# A nanobody against RecX, one variant at a time

A leucine in a loop of RecX, a regulatory protein from Gammaproteobacteria, lies where the starting nanobody's CDR1 and CDR3 meet the target. Around it, neighbouring helices offer hydrophobic side chains edged by charged ones. All structures here are models, and every binding outcome is computed from them rather than measured.

The target: MSSPSIHASPPADSDADDSAERYQRAYASALRLLARREHSVLELRHKLTARSVDAALIERVLVELLDSNLLSDARFTEVYVRGRFERGYGPARIRAELRERGIGDELVQPALEALADDWIASAVRQHSKRFGGGCPDDYRERARQMRFLQQRGFSGEQIRAVLATAGDR

The starting nanobody: QVQLQESGGGLVQAGGSLRLSCAASGTISKINLMGWYRQAPGKERELVAGITSKGTTIYADSVKSRFTISRDNAKNTVYLQMNSLKPEDTAVYYCAAIVARSSLVWYWGQGTQVTVSS

Here is the predicted structure of the unmutated complex.
């Protein structure tokens, strides 16, 4: 026989109801987030934690969303890569951003490789947009243009290909 | 692609009941979740109830124990039994279906008005 506090007794009659209600609110909150866009598992966990959802409830919600395919790191990765590519970011930056969002190389690498034939063309578009397609006249301007493309996340090989096209003279 | 057709809305006195239906048709792959959202004038569309392909049900706090969602898988139809209706339940109710493809695709019905008079 346990002897807790002066008013303590068996768990309250409504504990199961309260837990079910908290689960339902957490699930509805997750659906609201997913209605706006895809999330990684890590992103969604963080957002639910920030909304003061109990950790055990969060994991139960995540398991159900994964089981019903309403949440998918693979699908998130594909959508994320496509969106960032379209906004002119290169593969190195996209990989780093996905790593921060809990996506491992087993998903990242194939998604980036699906665009293998498009990275240089994307870098050319970003270069033309920023510099008007101009060929760098000296080493300082060349370094400036390389730094811009590097900060966008393009590889050295891709950057050199872009500048070789601009320097066709 | 999926088309959703709602029915069953209308005017009812407070304390009354309504049953909404939503039938899905078209190119039907596995529907990962079907459910009901509602939108009152000037407010955001909010979840009322949902049921997953595995049968897990979800309810908003404001409708728990008063509303019941159910599904007829053979007909790709979900129902929302709404009991003990209150004036604050007045809204346009939209059927929703979520299909996971290369991305999550959300399909919406045209909506059915539910008006609860005091």
């Amino acid at each position: 026989m346990s002897s807790p506090s002066i008013h303590a007794s068996p768990p309250a009659d409504s504990d199961a109801d309260d837990s079910a209600e908290r689960y339902q609110r957490a699930y509805a909150s997750a659906l609201r987030l997913l209605a706006r866009r895809e999330h990684s598992v890590l992103e969604l966990r963080h957002k639910l934690t920030a909304r003061s959802v109990d950790a055990a409830l969060i994991e139960r919600v995540l398991v159900e969303l994964l089981d019903s395919n309403l949440l998918s790191d693979a699908r998130f990765t594909e959508v994320y890569v496509r969106g960032r590519f379209e906004r002119g970011y290169g593969p190195a930056r996209i990989r780093a951003e996905l790593r921060e969002r809990g996506i491992g190389d087993e998903l990242v690498q194939p998604a980036l490789e699906a665009l293998a034939d498009d990275w240089i063309a994307s870098a050319v578009r970003q270069h033309s947009k920023r510099f008007g397609g101009g060929c760098p006249d000296d080493y300082r301007e060349r370094a400036r243009q390389m730094r811009f493309l590097q900060q966008r996340g393009f590889s050295g090989e891709q950057i050199r290909a872009v500048l070789a096209t601009a320097g066709d003279r | 692609q999926v088309q959703l057709q709602e029915s069953g809305g209308g005017l009812v006195q407070a304390g009354g009941s309504l049953r909404l239906s939503c039938a899905a048709s078209g190119t039907i792959s596995k529907i990962n979740l079907m459910g009901w959202y509602r939108q009152a004038p000037g407010k955001e569309r909010e979840l009322v109830a949902g049921i997953t392909s595995k049968g897990t049900t979800i309810y908003a706090d404001s409708v728990k124990s008063r509303f019941t969602i159910s599904r007829d898988n053979a007909k790709n139809t979900v129902y929302l039994q709404m009991n003990s209706l209150k004036p604050e339940d007045t809204a346009v109710y939209y059927c929703a279906a979520i299909v996971a493809r290369s991305s999550l695709v959300w399909y919406w019905g045209q909506g059915t008005q539910v008006t609860v008079s005091s």

Residues are numbered sequentially along each chain, not by an antibody convention.

## 1. Ala100→Arg and Leu104→Ser

This double CDR3 mutant should bind far less avidly than the starting design. No reliable pose emerges. Leu104 had packed against RecX's Glu38, Leu70 and Arg75, while Ala100 only grazed its Asn69 and Arg75. Serine gives up hydrophobic surface and arginine brings bulk and charge near a target arginine, so either could be responsible.

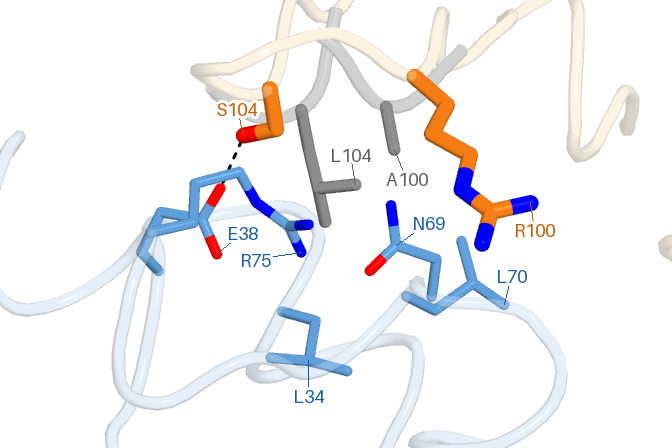
Ala100→Arg and Leu104→Ser near RecX's Glu38, Asn69, Leu70 and Arg75, with old side chains gray, new ones orange and target residues blue. Here and below, any dashes link polar atoms that lie close in one sampled model; a bond that most other predictions lack is treated as absent in the text.

## 2. Leu33→Ile

Versus the running best, Leu33→Ile is predicted to bind much worse. In CDR1, Leu33 rests on the target's Leu31 and Leu70; with isoleucine, the complex cannot be modelled confidently. The two are isomers, so shape is the likely problem: isoleucine branches right beside the backbone.

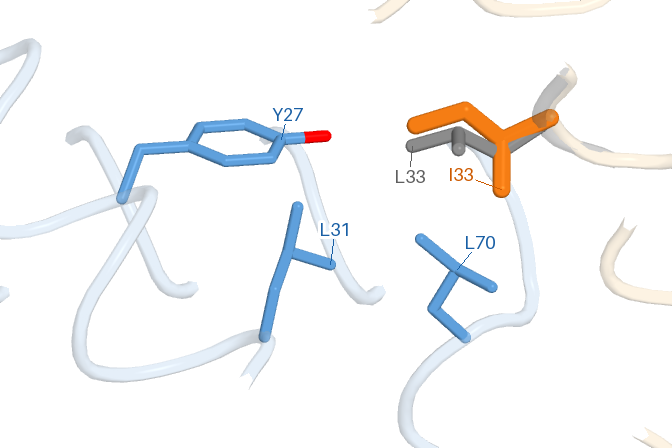
Leu33→Ile beside RecX's Tyr27, Leu31 and Leu70.

## 3. Leu33→Met

Following Leu33→Met, the binder is expected to hold the target more strongly. Methionine keeps the contacts with RecX's Leu31 and Leu70 and also reaches Tyr27, while the binder's Trp106 picks up target Leu31 and Leu34. A longer, unbranched chain seems to fit this hydrophobic patch better. This variant becomes the running best.

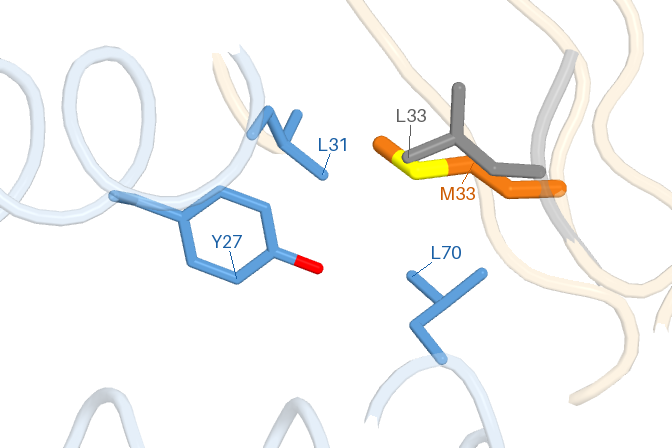
Leu33→Met with RecX's Tyr27, Leu31 and Leu70.

## 4. Asn32→Phe and Lys54→Arg

Per the model, Asn32→Phe with Lys54→Arg probably lowers affinity sharply. Asn32, in CDR1, had hydrogen-bonded to the backbone of RecX's Ser68, and Lys54, in CDR2, had formed a salt bridge with its Asp67. The variant finds no convincing pose. Arginine keeps the charge whereas phenylalanine cannot keep the hydrogen bond, making position 32 the likelier cause, though the pair cannot be separated here.

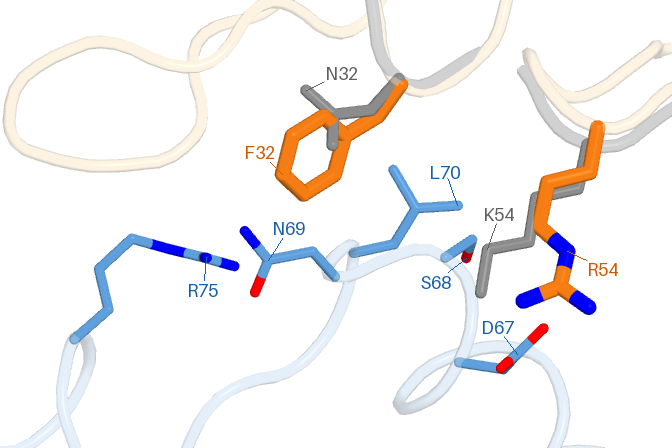
Asn32→Phe and Lys54→Arg, laid onto the earlier design's pose, near RecX's Asp67, Ser68 and Leu70.

## 5. Trp106→Phe

The Trp106→Phe variant gains predicted affinity. This CDR3 tryptophan lay against RecX's Leu31, Leu34 and Ala35. Phenylalanine retains the latter two, and the binder's Ala100 now packs against target Asn69. Perhaps the smaller ring lets CDR3 settle more comfortably against the helix. The replacement is carried forward.

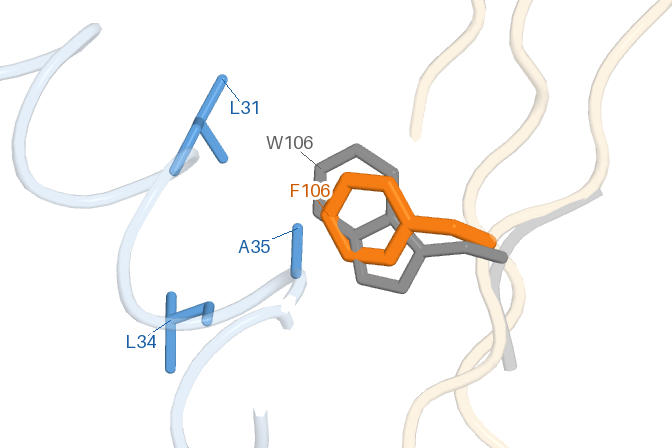
Trp106→Phe against RecX's Leu31, Leu34 and Ala35.

## 6. Arg101→Lys and Ser102→Gln

The mutant carrying Arg101→Lys and Ser102→Gln should bind about as well as the running best. Before and after, these CDR3 residues only skim the target, 101 near Arg75 and 102 near Arg75 and Val79. The binder's Ala100 loses its packing on target Asn69 at no evident cost. Neither replacement is kept.

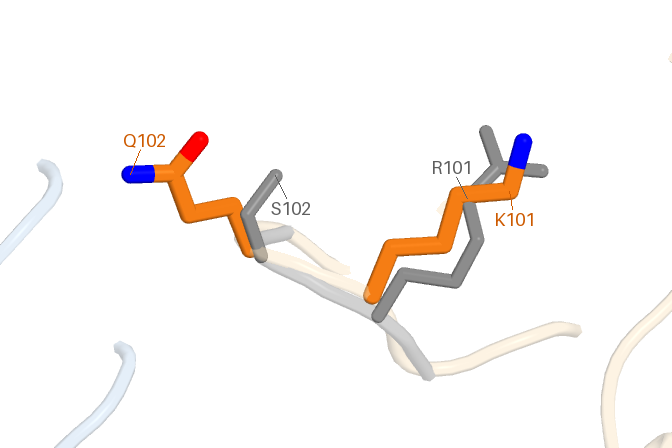
Arg101→Lys and Ser102→Gln, with no target residue close enough to be drawn.

## 7. Ser102→Tyr and Leu104→Ile

Versus the running best, Ser102→Tyr with Leu104→Ile binds better in the prediction. Tyr102 stays as peripheral as the serine was. Ile104 keeps the backbone hydrogen bond to RecX's Glu38 and the packing on Leu70, but trades Arg75 for packing on Leu34 and Glu38.

Elsewhere, the binder's Ile58 reaches target Tyr23, Ala100 exchanges packing on target Asn69 for a backbone hydrogen bond, and framework Asp61 loses its salt bridge to target Arg25. The contacts suggest position 104 matters more, but neither replacement is tested alone. Both enter the running best.

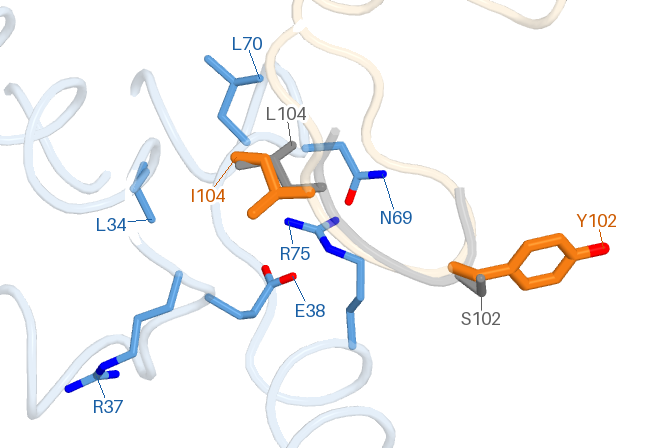
Ser102→Tyr and Leu104→Ile near RecX's Leu34, Glu38, Leu70 and Arg75.

## 8. Phe106→Met

Following Phe106→Met, the binder is predicted to bind far more weakly. In the running best, Phe106 covers RecX's Leu31, Leu34 and Ala35; methionine yields no dependable complex. Hydrophobicity alone seems insufficient here, and a flat, rigid ring may be what this stretch of helix needs.

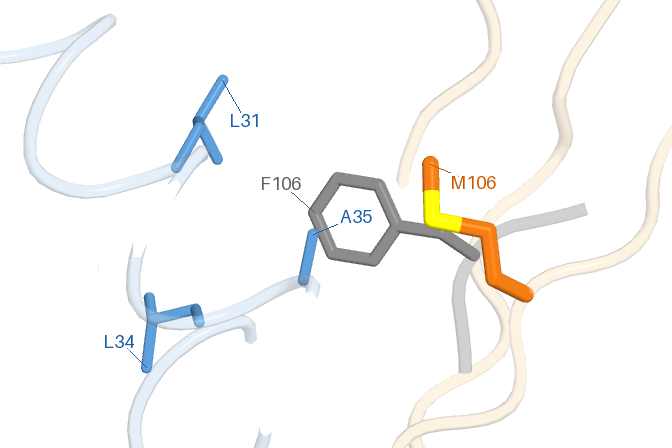
Phe106→Met beside RecX's Leu31, Leu34 and Ala35.

## 9. Asn32→His

Per the model, Asn32→His probably causes a large drop in affinity. Asparagine's hydrogen bond to the backbone of RecX's Ser68 gives way to no well-defined pose at all. Histidine can form hydrogen bonds too, but its ring may be too bulky or wrongly angled, which would also fit the earlier phenylalanine variant.

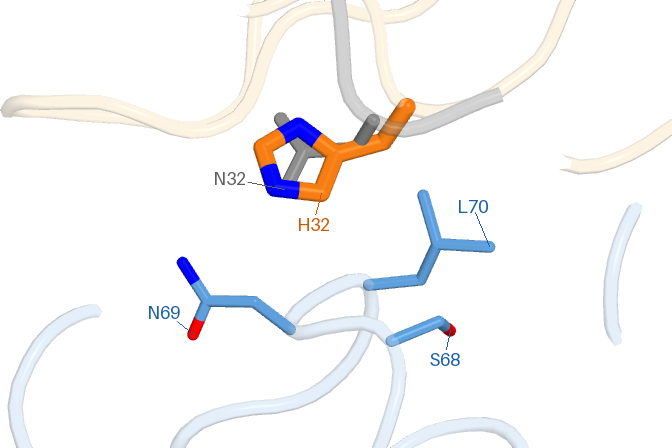
Asn32→His near RecX's Ser68, Asn69 and Leu70.

## 10. Ile58→Asp

The Ile58→Asp variant loses a great deal of predicted affinity. Ile58, in CDR2, lies against RecX's Tyr23, Gln24 and Tyr27, and the aspartate variant cannot be placed with confidence. A carboxylate between those tyrosines would presumably have to shed water while offering little nonpolar surface in return.

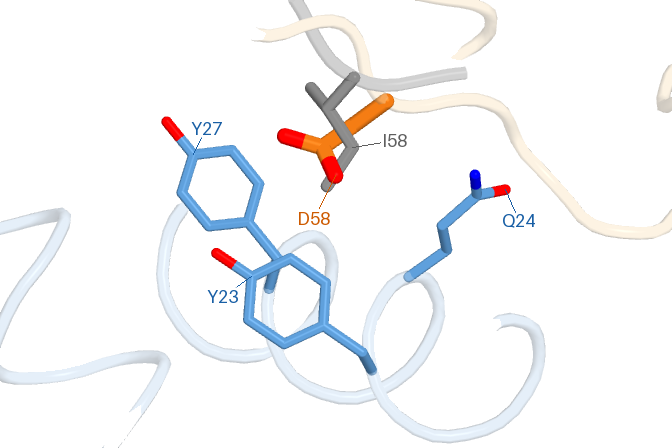
Ile58→Asp against RecX's Tyr23, Gln24 and Tyr27.

## 11. Phe106→Trp

The Phe106→Trp mutant should bind much less avidly than the running best. Tryptophan touches the same target residues, Leu31, Leu34 and Ala35, so local contacts do not explain the loss. However, the binder's Ile104 leaves target Leu34 and its Ile58 leaves target Tyr23, while Asp61 regains the salt bridge to target Arg25.

The larger ring may displace the binder slightly. The gap is wider than in variant 5, possibly because Ile104 now needs room at the same target leucine.

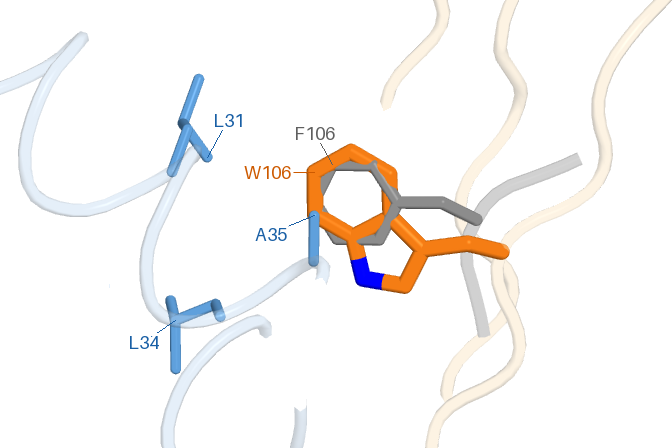
Phe106→Trp with RecX's Leu31, Leu34 and Ala35.

## 12. Ile104→Val

Versus the running best, Ile104→Val is expected to bind far worse. Valine keeps the backbone hydrogen bond and packing with RecX's Glu38 but reaches neither Leu34 nor Leu70, and the binder's Ile58 again loses target Tyr23. Although only one carbon shorter, it apparently cannot span the two leucines.

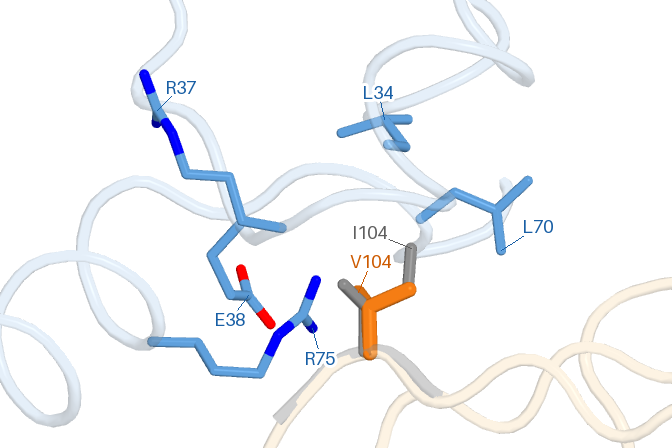
Ile104→Val among RecX's Leu34, Glu38 and Leu70.

## 13. Met33→Ile

Following Met33→Ile, computed binding is much weaker. Methionine's contacts with RecX's Tyr27, Leu31 and Leu70 are replaced by no credible pose. Isoleucine has now fared badly here in two backgrounds, which supports the idea that this position dislikes branching beside the backbone.

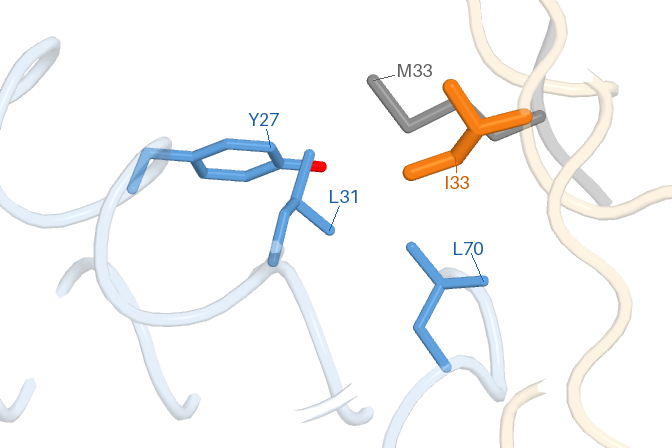
Met33→Ile, laid onto the earlier design's pose, beside RecX's Tyr27, Leu31 and Leu70.

## 14. Ser103→Leu

Per the model, Ser103→Leu probably leaves affinity essentially unchanged. Either side chain at this CDR3 position merely brushes RecX's Glu38, Arg75 and Val79, so the added hydrophobic surface seems to find little to bury against. Serine stays.

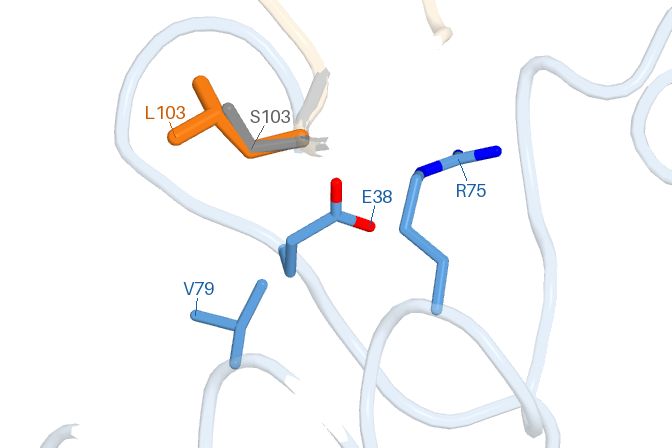
Ser103→Leu near RecX's Glu38, Arg75 and Val79.

## 15. Tyr102→Trp

The Tyr102→Trp variant roughly keeps its predicted affinity. Like tyrosine, tryptophan makes only glancing contact with RecX's Arg75 and Val79, consistent with a position at the rim of the interface. Tyrosine remains in the running best.

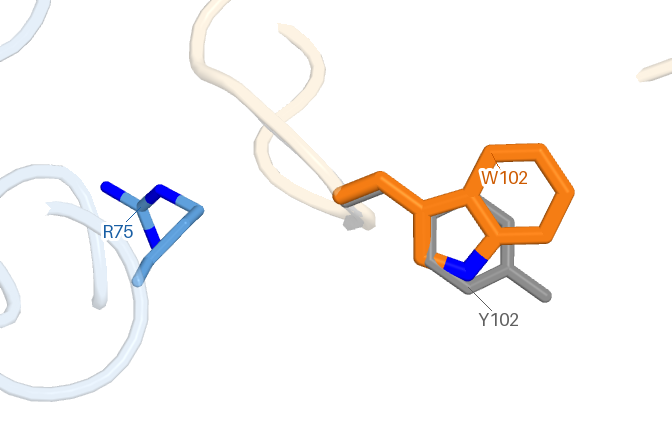
Tyr102→Trp near RecX's Arg75.

## 16. Ala100→Trp

The Ala100→Trp mutant should bind far less avidly than the running best. Ala100 hydrogen-bonds through its backbone to RecX's Asn69, and tryptophan leaves the complex without a trustworthy pose. With the main chain so close to the target, there is probably no room for a large side chain; crowding may have affected arginine in variant 1 too.

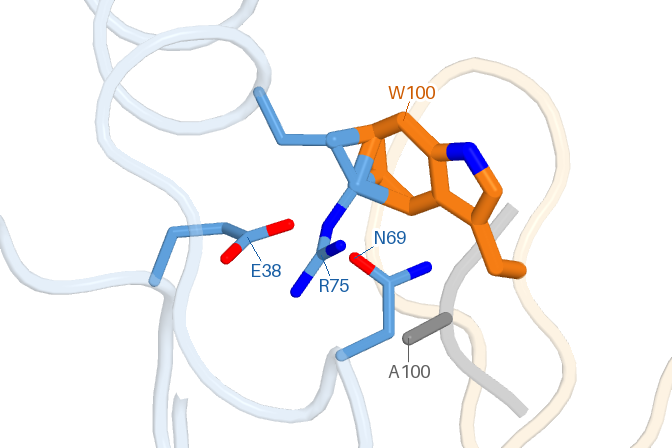
Ala100→Trp near RecX's Glu38, Asn69 and Arg75.

## The final design

The best overall is variant 7, which carries Leu33→Met, Ser102→Tyr, Leu104→Ile and Trp106→Phe. It is predicted to bind far better than the starting nanobody, with a confidently modelled interface.

Its sequence: QVQLQESGGGLVQAGGSLRLSCAASGTISKINMMGWYRQAPGKERELVAGITSKGTTIYADSVKSRFTISRDNAKNTVYLQMNSLKPEDTAVYYCAAIVARYSIVFYWGQGTQVTVSS

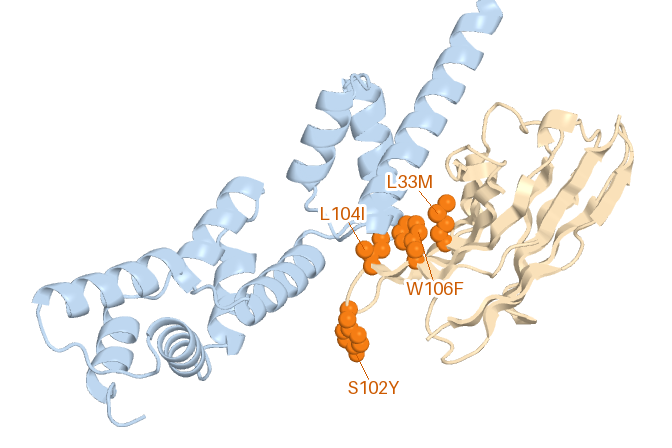
The whole final complex, with RecX pale blue, the binder pale orange and side chains that differ from the start as orange spheres.

## What RecX wants from a binder

The predictions favor closely fitted hydrophobic side chains over the target's Tyr27, Leu31, Leu34, Ala35 and Leu70. On the binder, that means a long, unbranched methionine at 33, an isoleucine at 104 that reaches both target Leu34 and Leu70, and phenylalanine at 106. Ile58 extends the packing to target Tyr23 and Gln24.

Around this core, they favor a compact asparagine at binder position 32 for the backbone of target Ser68, and a small residue at 100 beside target Asn69. Binder Lys54 keeps its salt bridge to target Asp67, though it is never varied alone. Framework Asp61 ends up near the like charge of target Glu21, an untested possible liability.

Binder positions 101 to 103 appear tolerant and offer little to gain. What the models advise against is isoleucine at 33, a ring at 32, aspartate at 58, bulk at 100, a shortened side chain at 104, and either methionine or tryptophan in place of Phe106.